The target is a bacterial nicotinamidase.

Target sequence: MKKFLVLIDFQNDFIDGSLGNKEAVAIMPDVLTKLKEYQPEERLATMDTHFEDYMQTQEGHNLPIVHAQKGSFGWQLPVDAQIGFKKIFEKSTFGSIELAEYIRDEAPDQVELIGLDTDICVISNVVLIKNFAPEVRVIVDAKATAGVSPSKYRAALETMRSLQVEILNANEQ

Starting minibinder sequence: SEKALERLIARLRELKARFERFTRLYFGEDGGNGKLSPKDEKAFRIVLVRQARQFRQMVREFLEENQ

The predicted pose of the binder on its target:
């Protein structure tokens, strides 16, 4: 079986930095455990990546908090998550078209997404993958993702079920 | 050197601000009643461990620059 794990935007700023929250911190053990269940060549990641002009972008106007600036501590993955990835997709958008194209071209049997935020970047990449590679099974582990708030997290999981995503561990929250 | 000290001070300010923000997230603005649920206690310990690790690294880097 050909499979990928995609760690979405699991970066210090989204965990306990400028945009972090209690829910993001709480998933750290489950994220780290999930990473170890895959081989290095099965691990993909996205990294939200911004530059000095962030505050002049549309995103910066809507969320005027500098974050994930390339090279900063906030941009980095936690040291415990730096365990080897086949490919890392840097992006300045919620989803990564490059990731979706890669999944389409690699044509795995399944892809599992974990990371942050359930209701923003995780669901954005689910939508992209469902459209670019509609025959690939998409899985989200509810224990290894966190949203901007508990209510938005739950709404995003519910919406992803409508997109025919398999949600693991949804009753263990 | 003066530049190394300036960098350390800036990093300490960032670390302090982050710790204060997360203390407020877990305990509230006035410290609440000082008690956390088991889930929140487990998560807050992750924050503490990460802060301690970062502080230790900052000190190590500063000492290396001043040798």
């Amino acid at each position: 079986m050909k499979k990928f794990l995609v760690l979405i935007d699991f970066q210090n700023d989204f965990i306990d930095g400028s945009l972090g929250n209690k829910e993001a911190v709480a998933i750290m053990p489950d994220v780290l455990t999930k990473l170890k269940e895959y081989q290095p060549e099965e691990r993909l990641a996205t990294m939200d990546t911004h530059f000095e002009d962030y505050m002049q972008t549309q995103e910066g106007h809507n969320l005027p908090i500098v974050h994930a600036q390339k090279g900063s501590f906030g941009w980095q993955l936690p040291v415990d998550a730096q365990i080897g990835f086949k490919k890392i997709f840097e992006k300045s958008t919620f989803g990564s078209i490059e990731l979706a194209e890669y999944i389409r071209d690699e044509a795995p049997d399944q892809v599992e997404l974990i990371g942050l935020d359930t209701d923003i970047c995780v669901i954005s990449n689910v939508v992209l993958i469902k459209n670019f590679a509609p025959e690939v099974r998409v899985i989200v582990d509810a224990k290894a993702t966190a949203g901007v708030s508990p209510s938005k997290y739950r709404a995003a999981l519910e919406t992803m079920r409508s997109l025919q995503v398999e949600i693991l561990n949804a009753n263990e929250q | 050197s003066e530049k190394a000290l300036e960098r350390l001070i800036a990093r300490l300010r960032e670390l302090k601000a982050r710790f204060e923000r997360f203390t407020r997230l877990y305990f509230g603005e006035d410290g609440g009643n000082g008690k956390l649920s088991p889930k929140d206690e487990k998560a807050f310990r992750i924050v503490l461990v990460r802060q301690a690790r970062q502080f230790r690294q900052m000190v190590r880097e500063f000492l290396e620059e001043n040798q």

All structures and binding outcomes here are computed predictions, and none has been checked by experiment.

The mutant R21E/D40L/A43P/R50I ranks far lower than the starting design, which remains the template. In the template, binder Arg21 on helix 1 hydrogen-bonds to the backbone of target Gly17 and Gly20. On binder helix 2, Asp40 pairs with target Lys22, Ala43 rests on target Ala26, and Arg50 hydrogen-bonds to target Asn12, forms a salt bridge with target Asp16 and lies against target Met28. The mutant cannot be placed reliably on the target, plausibly because it removes these polar links and puts a proline in a helix.

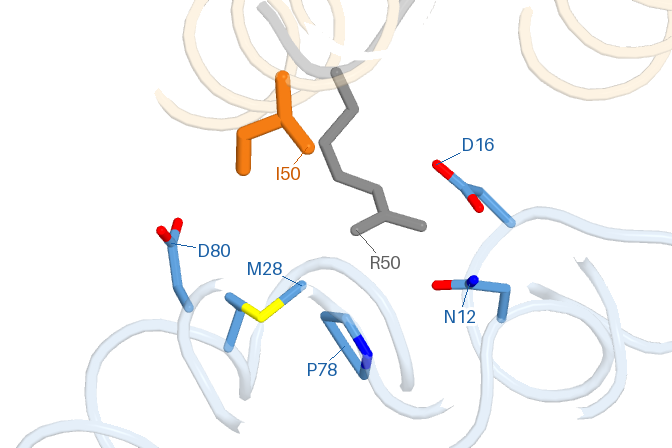
R50I is overlaid on the template's pose near target Asn12, Asp16 and Met28, with the old side chain gray, the new one orange and target residues blue. Dashes in these pictures mark polar contacts in a single prediction; some don't hold up in repeat predictions, and the text doesn't count them.

R21A/F22Y/Y26Q/Q54G is predicted to be strongly deleterious. The template's Phe22 covers target Asp16, Gly20, Asn21 and Val25, its Tyr26 leans on target Lys22, and its Gln54 meets target Phe73. No dependable binding mode emerges for the mutant. Alanine cannot supply the side-chain hydrogen bonds of binder Arg21, and glycine offers no side chain to target Phe73, but the blame cannot be divided among the mutations.

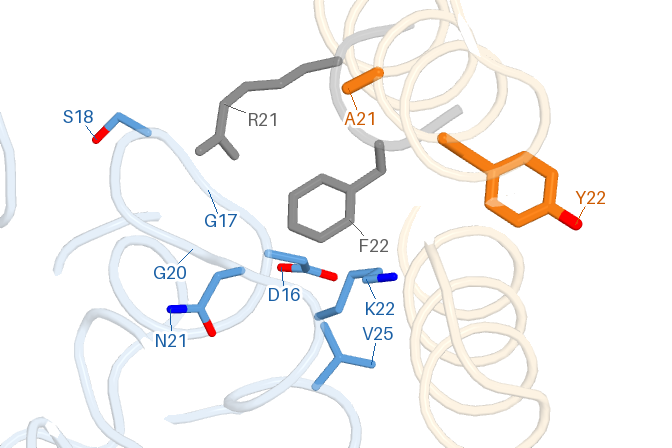
F22Y and R21A are overlaid on the template's pose beside target Asp16, Gly17, Gly20 and Val25.

With R18K/R21F, the design is a much poorer predicted binder. Both sites are on binder helix 1, where Arg18 contacts target Asp16 and Arg21 reaches the adjoining target loop. The mutant's position is uncertain. An exposed loop backbone suits hydrogen-bond donors, so phenylalanine is a likely mismatch, although R18K may contribute.

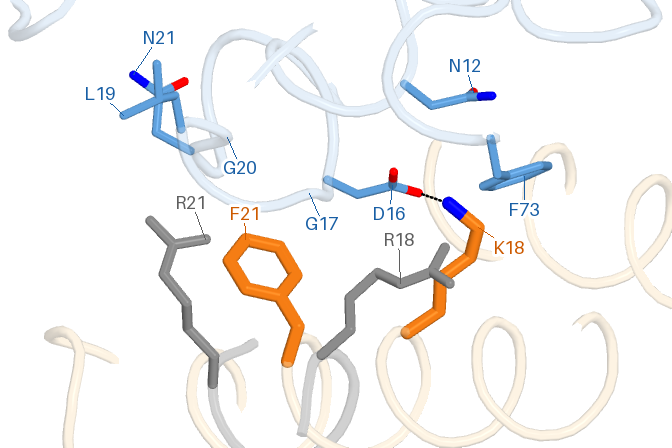
R21F and R18K are shown with target Asp16, Gly17, Gly20 and Phe73.

R21K/Q54R is predicted to be beneficial and becomes the template. Binder Lys21 keeps the hydrogen bonds to the backbone of target Gly17 and Gly20 and also reaches that of Ser18, suggesting that its compact ammonium group fits this loop well. Binder Arg54 lies against target Phe73 as the glutamine did, now offering a positive charge to the aromatic ring. The binder's unchanged Arg18 also gains a salt bridge with target Asp13. Either mutation, or both, could account for the gain.

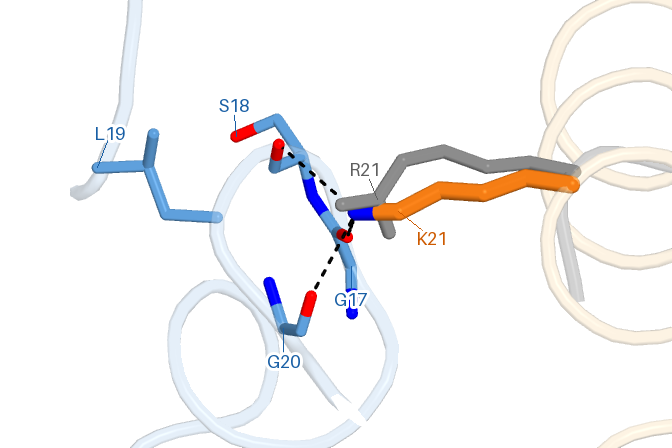
R21K is shown beside target Gly17, Ser18, Leu19 and Gly20.

The predicted effect of F22H/R50Q is large and negative, and the mutant has no well-defined placement. Histidine makes binder position 22 more polar, while glutamine at binder position 50 is shorter than arginine and cannot form a salt bridge with target Asp16. Losing that charge pair is a reasonable explanation, though it is not tested alone.

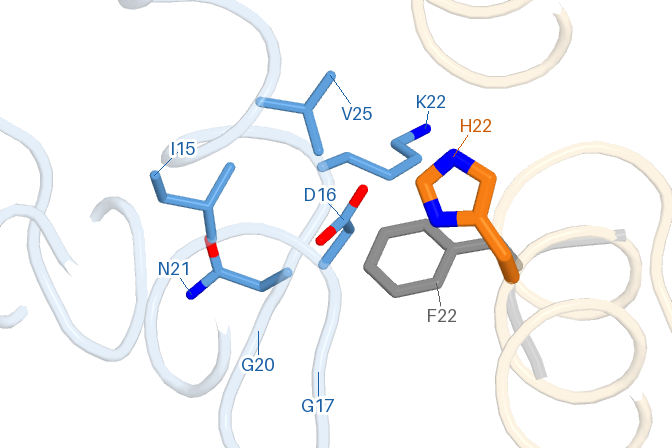
F22H is superimposed on the template's pose among target Asp16, Gly20, Asn21 and Val25.

A43Q/R54F ranks far below the template. The small binder Ala43 sits against target Ala26, where a glutamine may lack room. Phenylalanine could in principle stack on target Phe73, but it gives up the charge and flexibility of binder Arg54. With no trustworthy model of the mutant complex, both ideas remain conjecture.

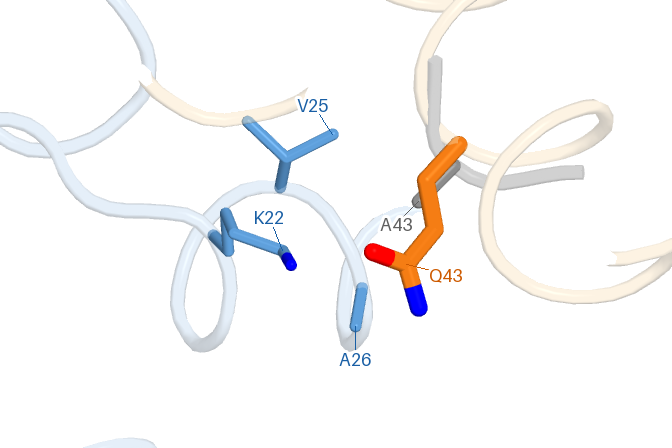
A43Q is shown with target Lys22, Val25 and Ala26.

For F22Y/I46V, the prediction is strongly deleterious. Tyrosine adds a hydroxyl where binder Phe22 approaches the target loop, and valine shortens binder Ile46, which rests on target Val25 and Pro29. These are small chemical changes, yet the mutant finds no convincing position. Crowding at the first site or looser packing at the second could be responsible.

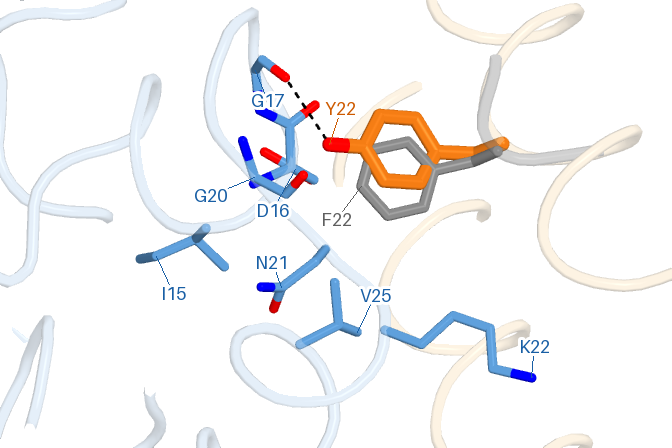
F22Y appears beside target Asp16, Gly20, Asn21 and Val25.

The mutant F22N/L25E/R50H/R54K is a far poorer predicted binder. On binder helix 1, it makes Phe22 polar and replaces Leu25, which contacts target Lys22 in the starting design. On helix 2, it shortens the arginines facing target Asp16 and Phe73. Its new contacts cannot be assigned with confidence, but the combined loss of nonpolar surface and the binder's Arg50 salt bridge probably matters.

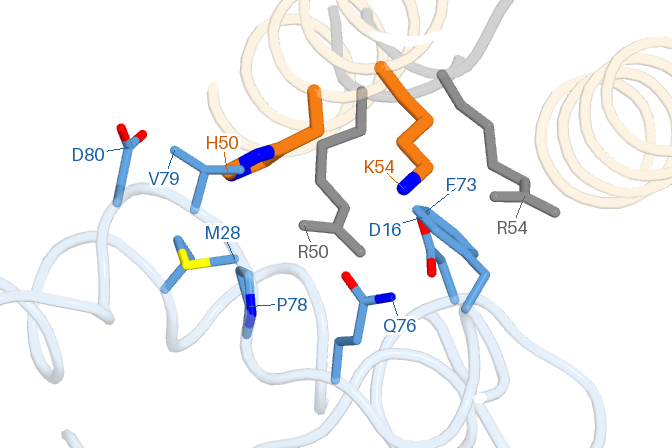
R50H and R54K are shown with target Asp16, Met28, Phe73 and Asp80.

V47L/R53Y has a strongly negative predicted effect. Binder Val47 contacts target Val25, whereas the leucine meets target Asp16. Binder Tyr53 lies against target Val79, in place of the arginine's salt bridge to target Asp80. Binder Gln51 gains a hydrogen bond to target Asp16, but binder Arg18 loses its salt bridge to target Asp13. The new contacts apparently do not make up for the lost charge pairs and the displaced hydrophobic contact.

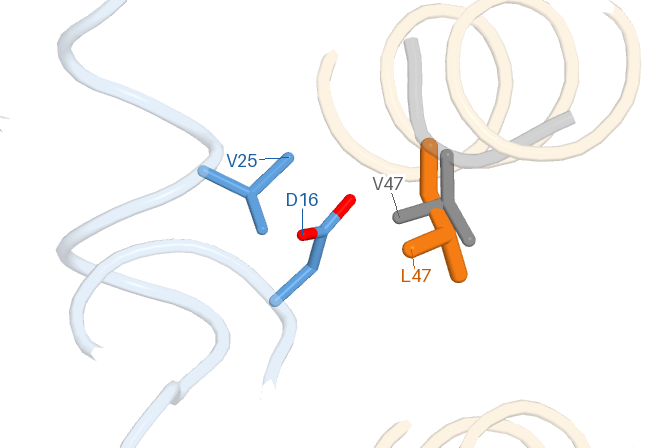
V47L is shown with target Asp16 and Val25.

K21A/Y26H is predicted to destabilize the complex greatly, and how it would sit on the target is unresolved. Alanine removes the binder amine that engages the backbone of target Gly17, Ser18 and Gly20, while histidine presents a smaller, more polar ring to target Lys22. The result fits a need for a long, positive donor at binder position 21, as the earlier glutamate, alanine and phenylalanine mutants also suggest.

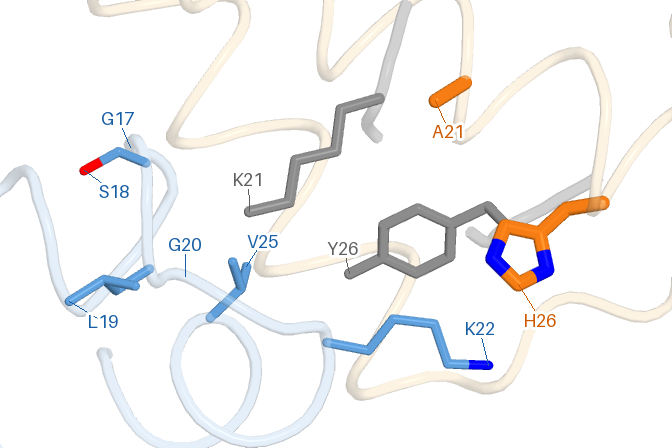
K21A and Y26H are overlaid on the template's pose near target Gly17, Ser18, Gly20 and Lys22.

S1N/F22Q is predicted to be roughly neutral and is not carried forward. Binder position 1 makes no lasting target contact with either side chain. Binder Gln22 exchanges the broad coverage of phenylalanine for contact with target Asp16 and a hydrogen bond to its backbone. Binder Ala43 gains contact with target Val25, while binder Arg18 loses touch with target Gly17 and binder Lys21 loses its bond to target Gly20. An aromatic ring therefore seems dispensable at binder position 22.

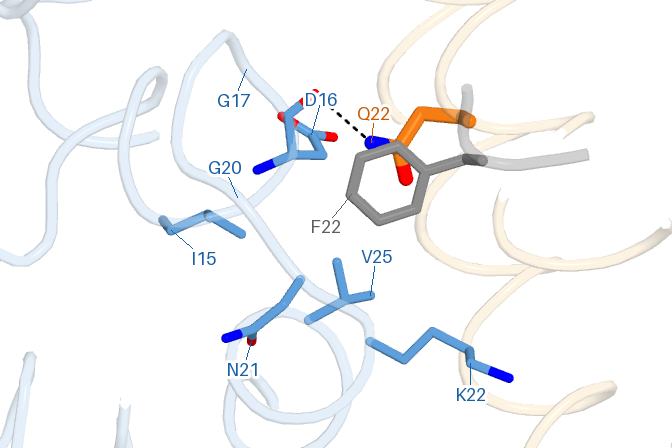
F22Q is shown among target Asp16, Gly17, Gly20 and Val25.

F22M/Y26F ranks higher and takes over as the template. Binder Met22 contacts target Asp16 and Gly20, a smaller footprint than phenylalanine's, and binder Phe26 still leans on target Lys22 without the hydroxyl. Binder Asp40 adds close contact with that lysine, and binder Lys21 now touches target Gly17 and Ser18 without hydrogen-bonding to them. Flexible methionine may adapt better to the loop, but the contacts do not clearly explain the gain, and neither mutation is isolated.

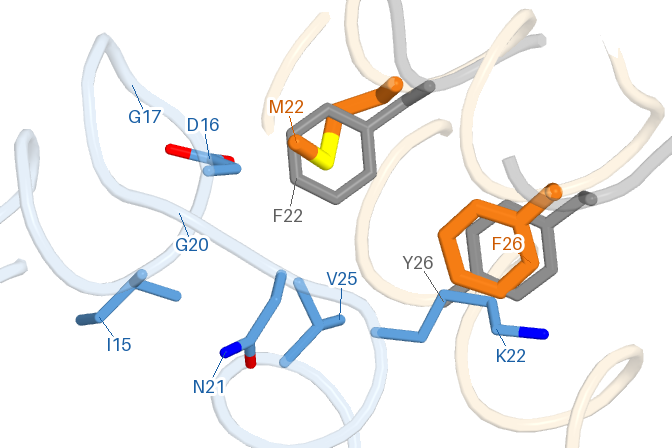
F22M and Y26F are shown with target Asp16, Gly20, Lys22 and Val25.

R50Y/R53A makes a much poorer predicted binder. Binder Tyr50 retains a hydrogen bond to target Asn12 and lies against target Ile15, Asp16, Met28 and Pro78, but cannot form the arginine's salt bridge. Binder Ala53 only grazes target Val79 and Asp80, so that salt bridge goes too. Elsewhere, binder Glu14 reaches target Phe73, binder Ile46 reaches target Ala26, and binder Arg18 shifts from target Gly17 to Asp16. Extra packing seems a poor substitute for matching the target's acidic side chains.

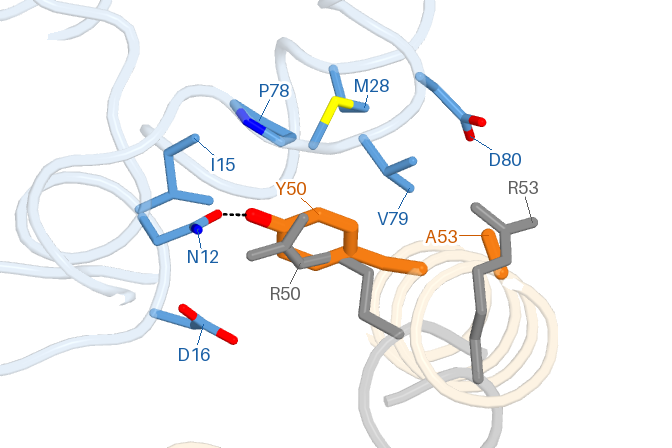
R50Y and R53A appear with target Asn12, Asp16, Met28, Pro78 and Asp80.

I46N/R53L is predicted to be highly deleterious. Binder Ile46 sits on the nonpolar patch of target Val25, Met28 and Pro29, which the polar asparagine only skims. Binder Leu53 hardly reaches target Asp80 and has no charge to pair with it. Binder Lys21 recovers its hydrogen bonds to target Gly17 and Ser18, while binder Asp40 loses its packing against target Lys22. Each mutation mismatches the surface it faces, so both may contribute.

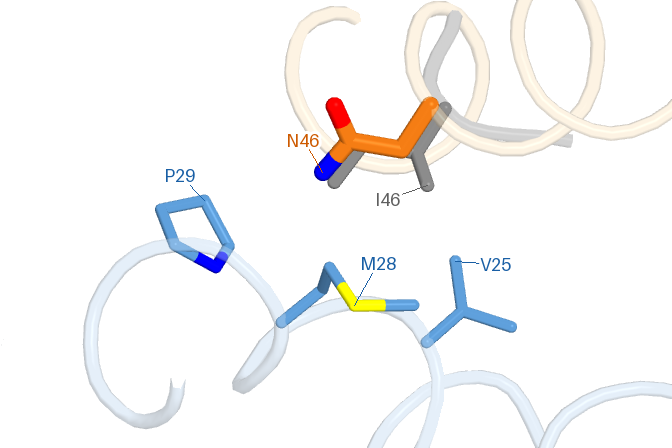
I46N is shown with target Val25, Met28 and Pro29.

S1G/R11D/E14D/V49R is a better predicted binder and is adopted as the template. Binder positions 1, 11 and 49 have no persistent target contact before or after, and Asp14 on helix 1 only brushes target Phe73, as the glutamate did. Binder Lys21 regains a hydrogen bond to the backbone of target Ser18. Direct contacts at the mutated sites do not explain the improvement, which may reflect altered surface charge or a small shift of the helices.

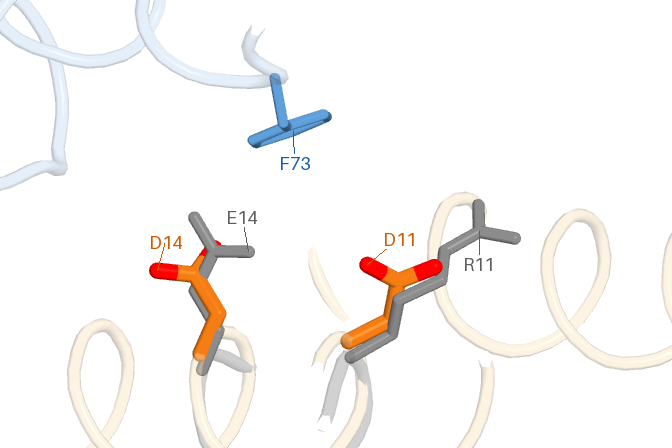
E14D and R11D are shown with target Phe73.

D30E/N33D ranks about level with the template, which is retained. Both positions lie in the binder loop between the helices and do not engage the target in either design. A longer acidic side chain and an added negative charge appear to be tolerated there.

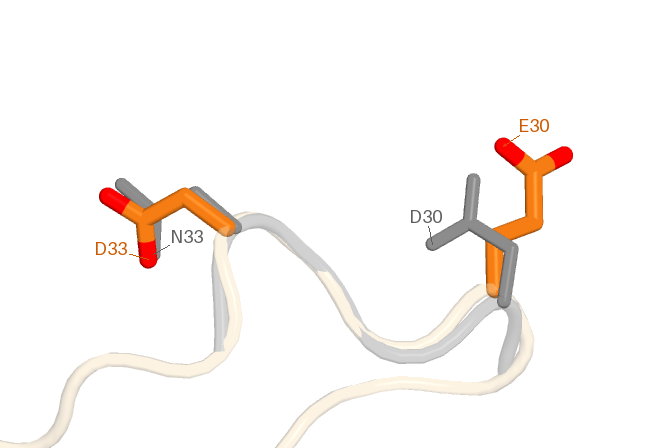
D30E and N33D are shown, with no target residue close enough to draw.

The predicted effect of A4S/Q51T is essentially neutral, and the template is unchanged. Neither binder position 4 on helix 1 nor position 51 on helix 2 holds a stable target contact before or after, which is consistent with the lack of effect.

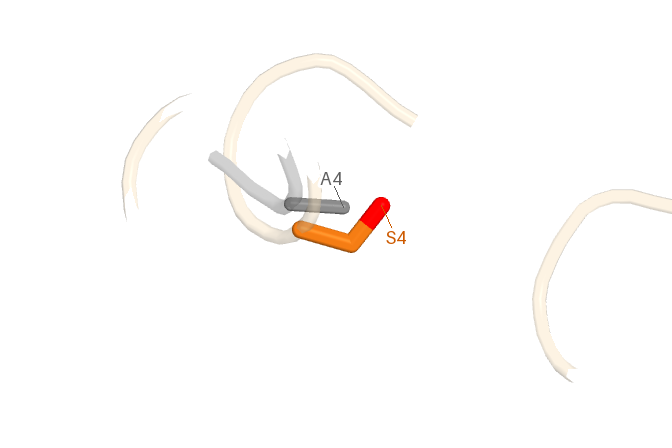
A4S is shown, with no target residue within drawing range.

L8M/R13E/T23P/D30E ranks far lower and is not kept. None of these binder sites engages the target steadily in either design, yet the interface shifts. Binder Leu25 gains contact with target Asp16, Gly20 and Asn21, while binder Arg18 loses target Gly17 and binder Lys21 loses target Ser18. Since D30E also occurs in a neutral mutant, suspicion falls on the others, especially the proline, which could distort helix 1 beside its interface residues.

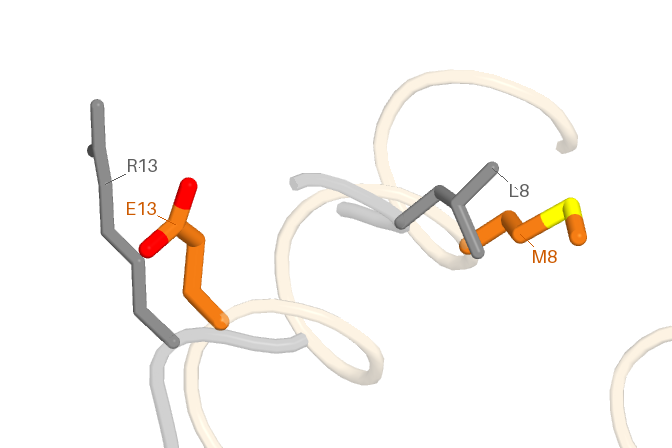
L8M and R13E are shown, with no target residue near enough to include.

The best design overall carries S1G/R11D/E14D/R21K/F22M/Y26F/V49R/Q54R. It ranks far higher than the starting design, and its interface is predicted with confidence.

Final sequence: GEKALERLIADLRDLKARFEKMTRLFFGEDGGNGKLSPKDEKAFRIVLRRQARRFRQMVREFLEENQ

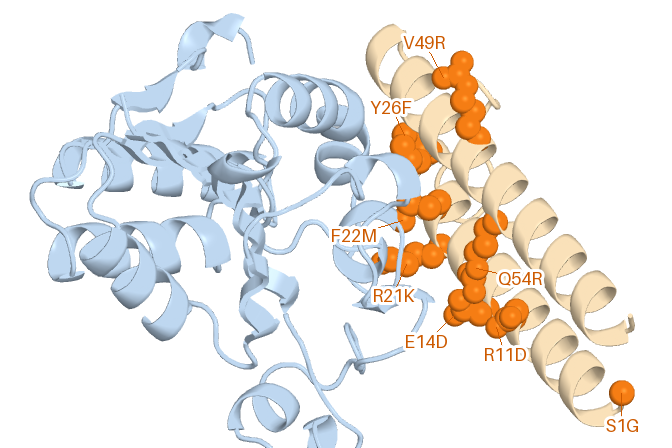
The whole final complex shows the target in pale blue and the binder in pale orange, with side chains that differ from the start as orange spheres.

The predictions favor a binder that meets this target's acidic residues with arginine: binder Arg18 for target Asp13, binder Arg50 for target Asp16 and neighboring Asn12, and binder Arg53 for target Asp80. Every mutant that replaces one of these ranks far lower, although mutations always come in groups, so individual preferences are inferred. The favored binder also offers Lys21 to the target loop around Gly17 and Ser18, Arg54 to target Phe73, and Asp40 and Phe26 to target Lys22.

The nonpolar target helix from Val25 to Pro29 is best matched by a small Ala43 and branched Ile46 and Val47 on the binder. Binder position 22 allows some latitude: methionine appears in the best design, phenylalanine and glutamine are tolerated, and tyrosine, histidine and asparagine occur only in much poorer mutants. The predictions argue against trading salt bridges for packing, removing the positive donor at binder position 21, placing polar side chains on the nonpolar patch, or putting proline in either helix. The binder's N terminus, connecting loop and noncontacting helix positions leave the most room for variation, and changes away from the contacts can still improve predicted binding.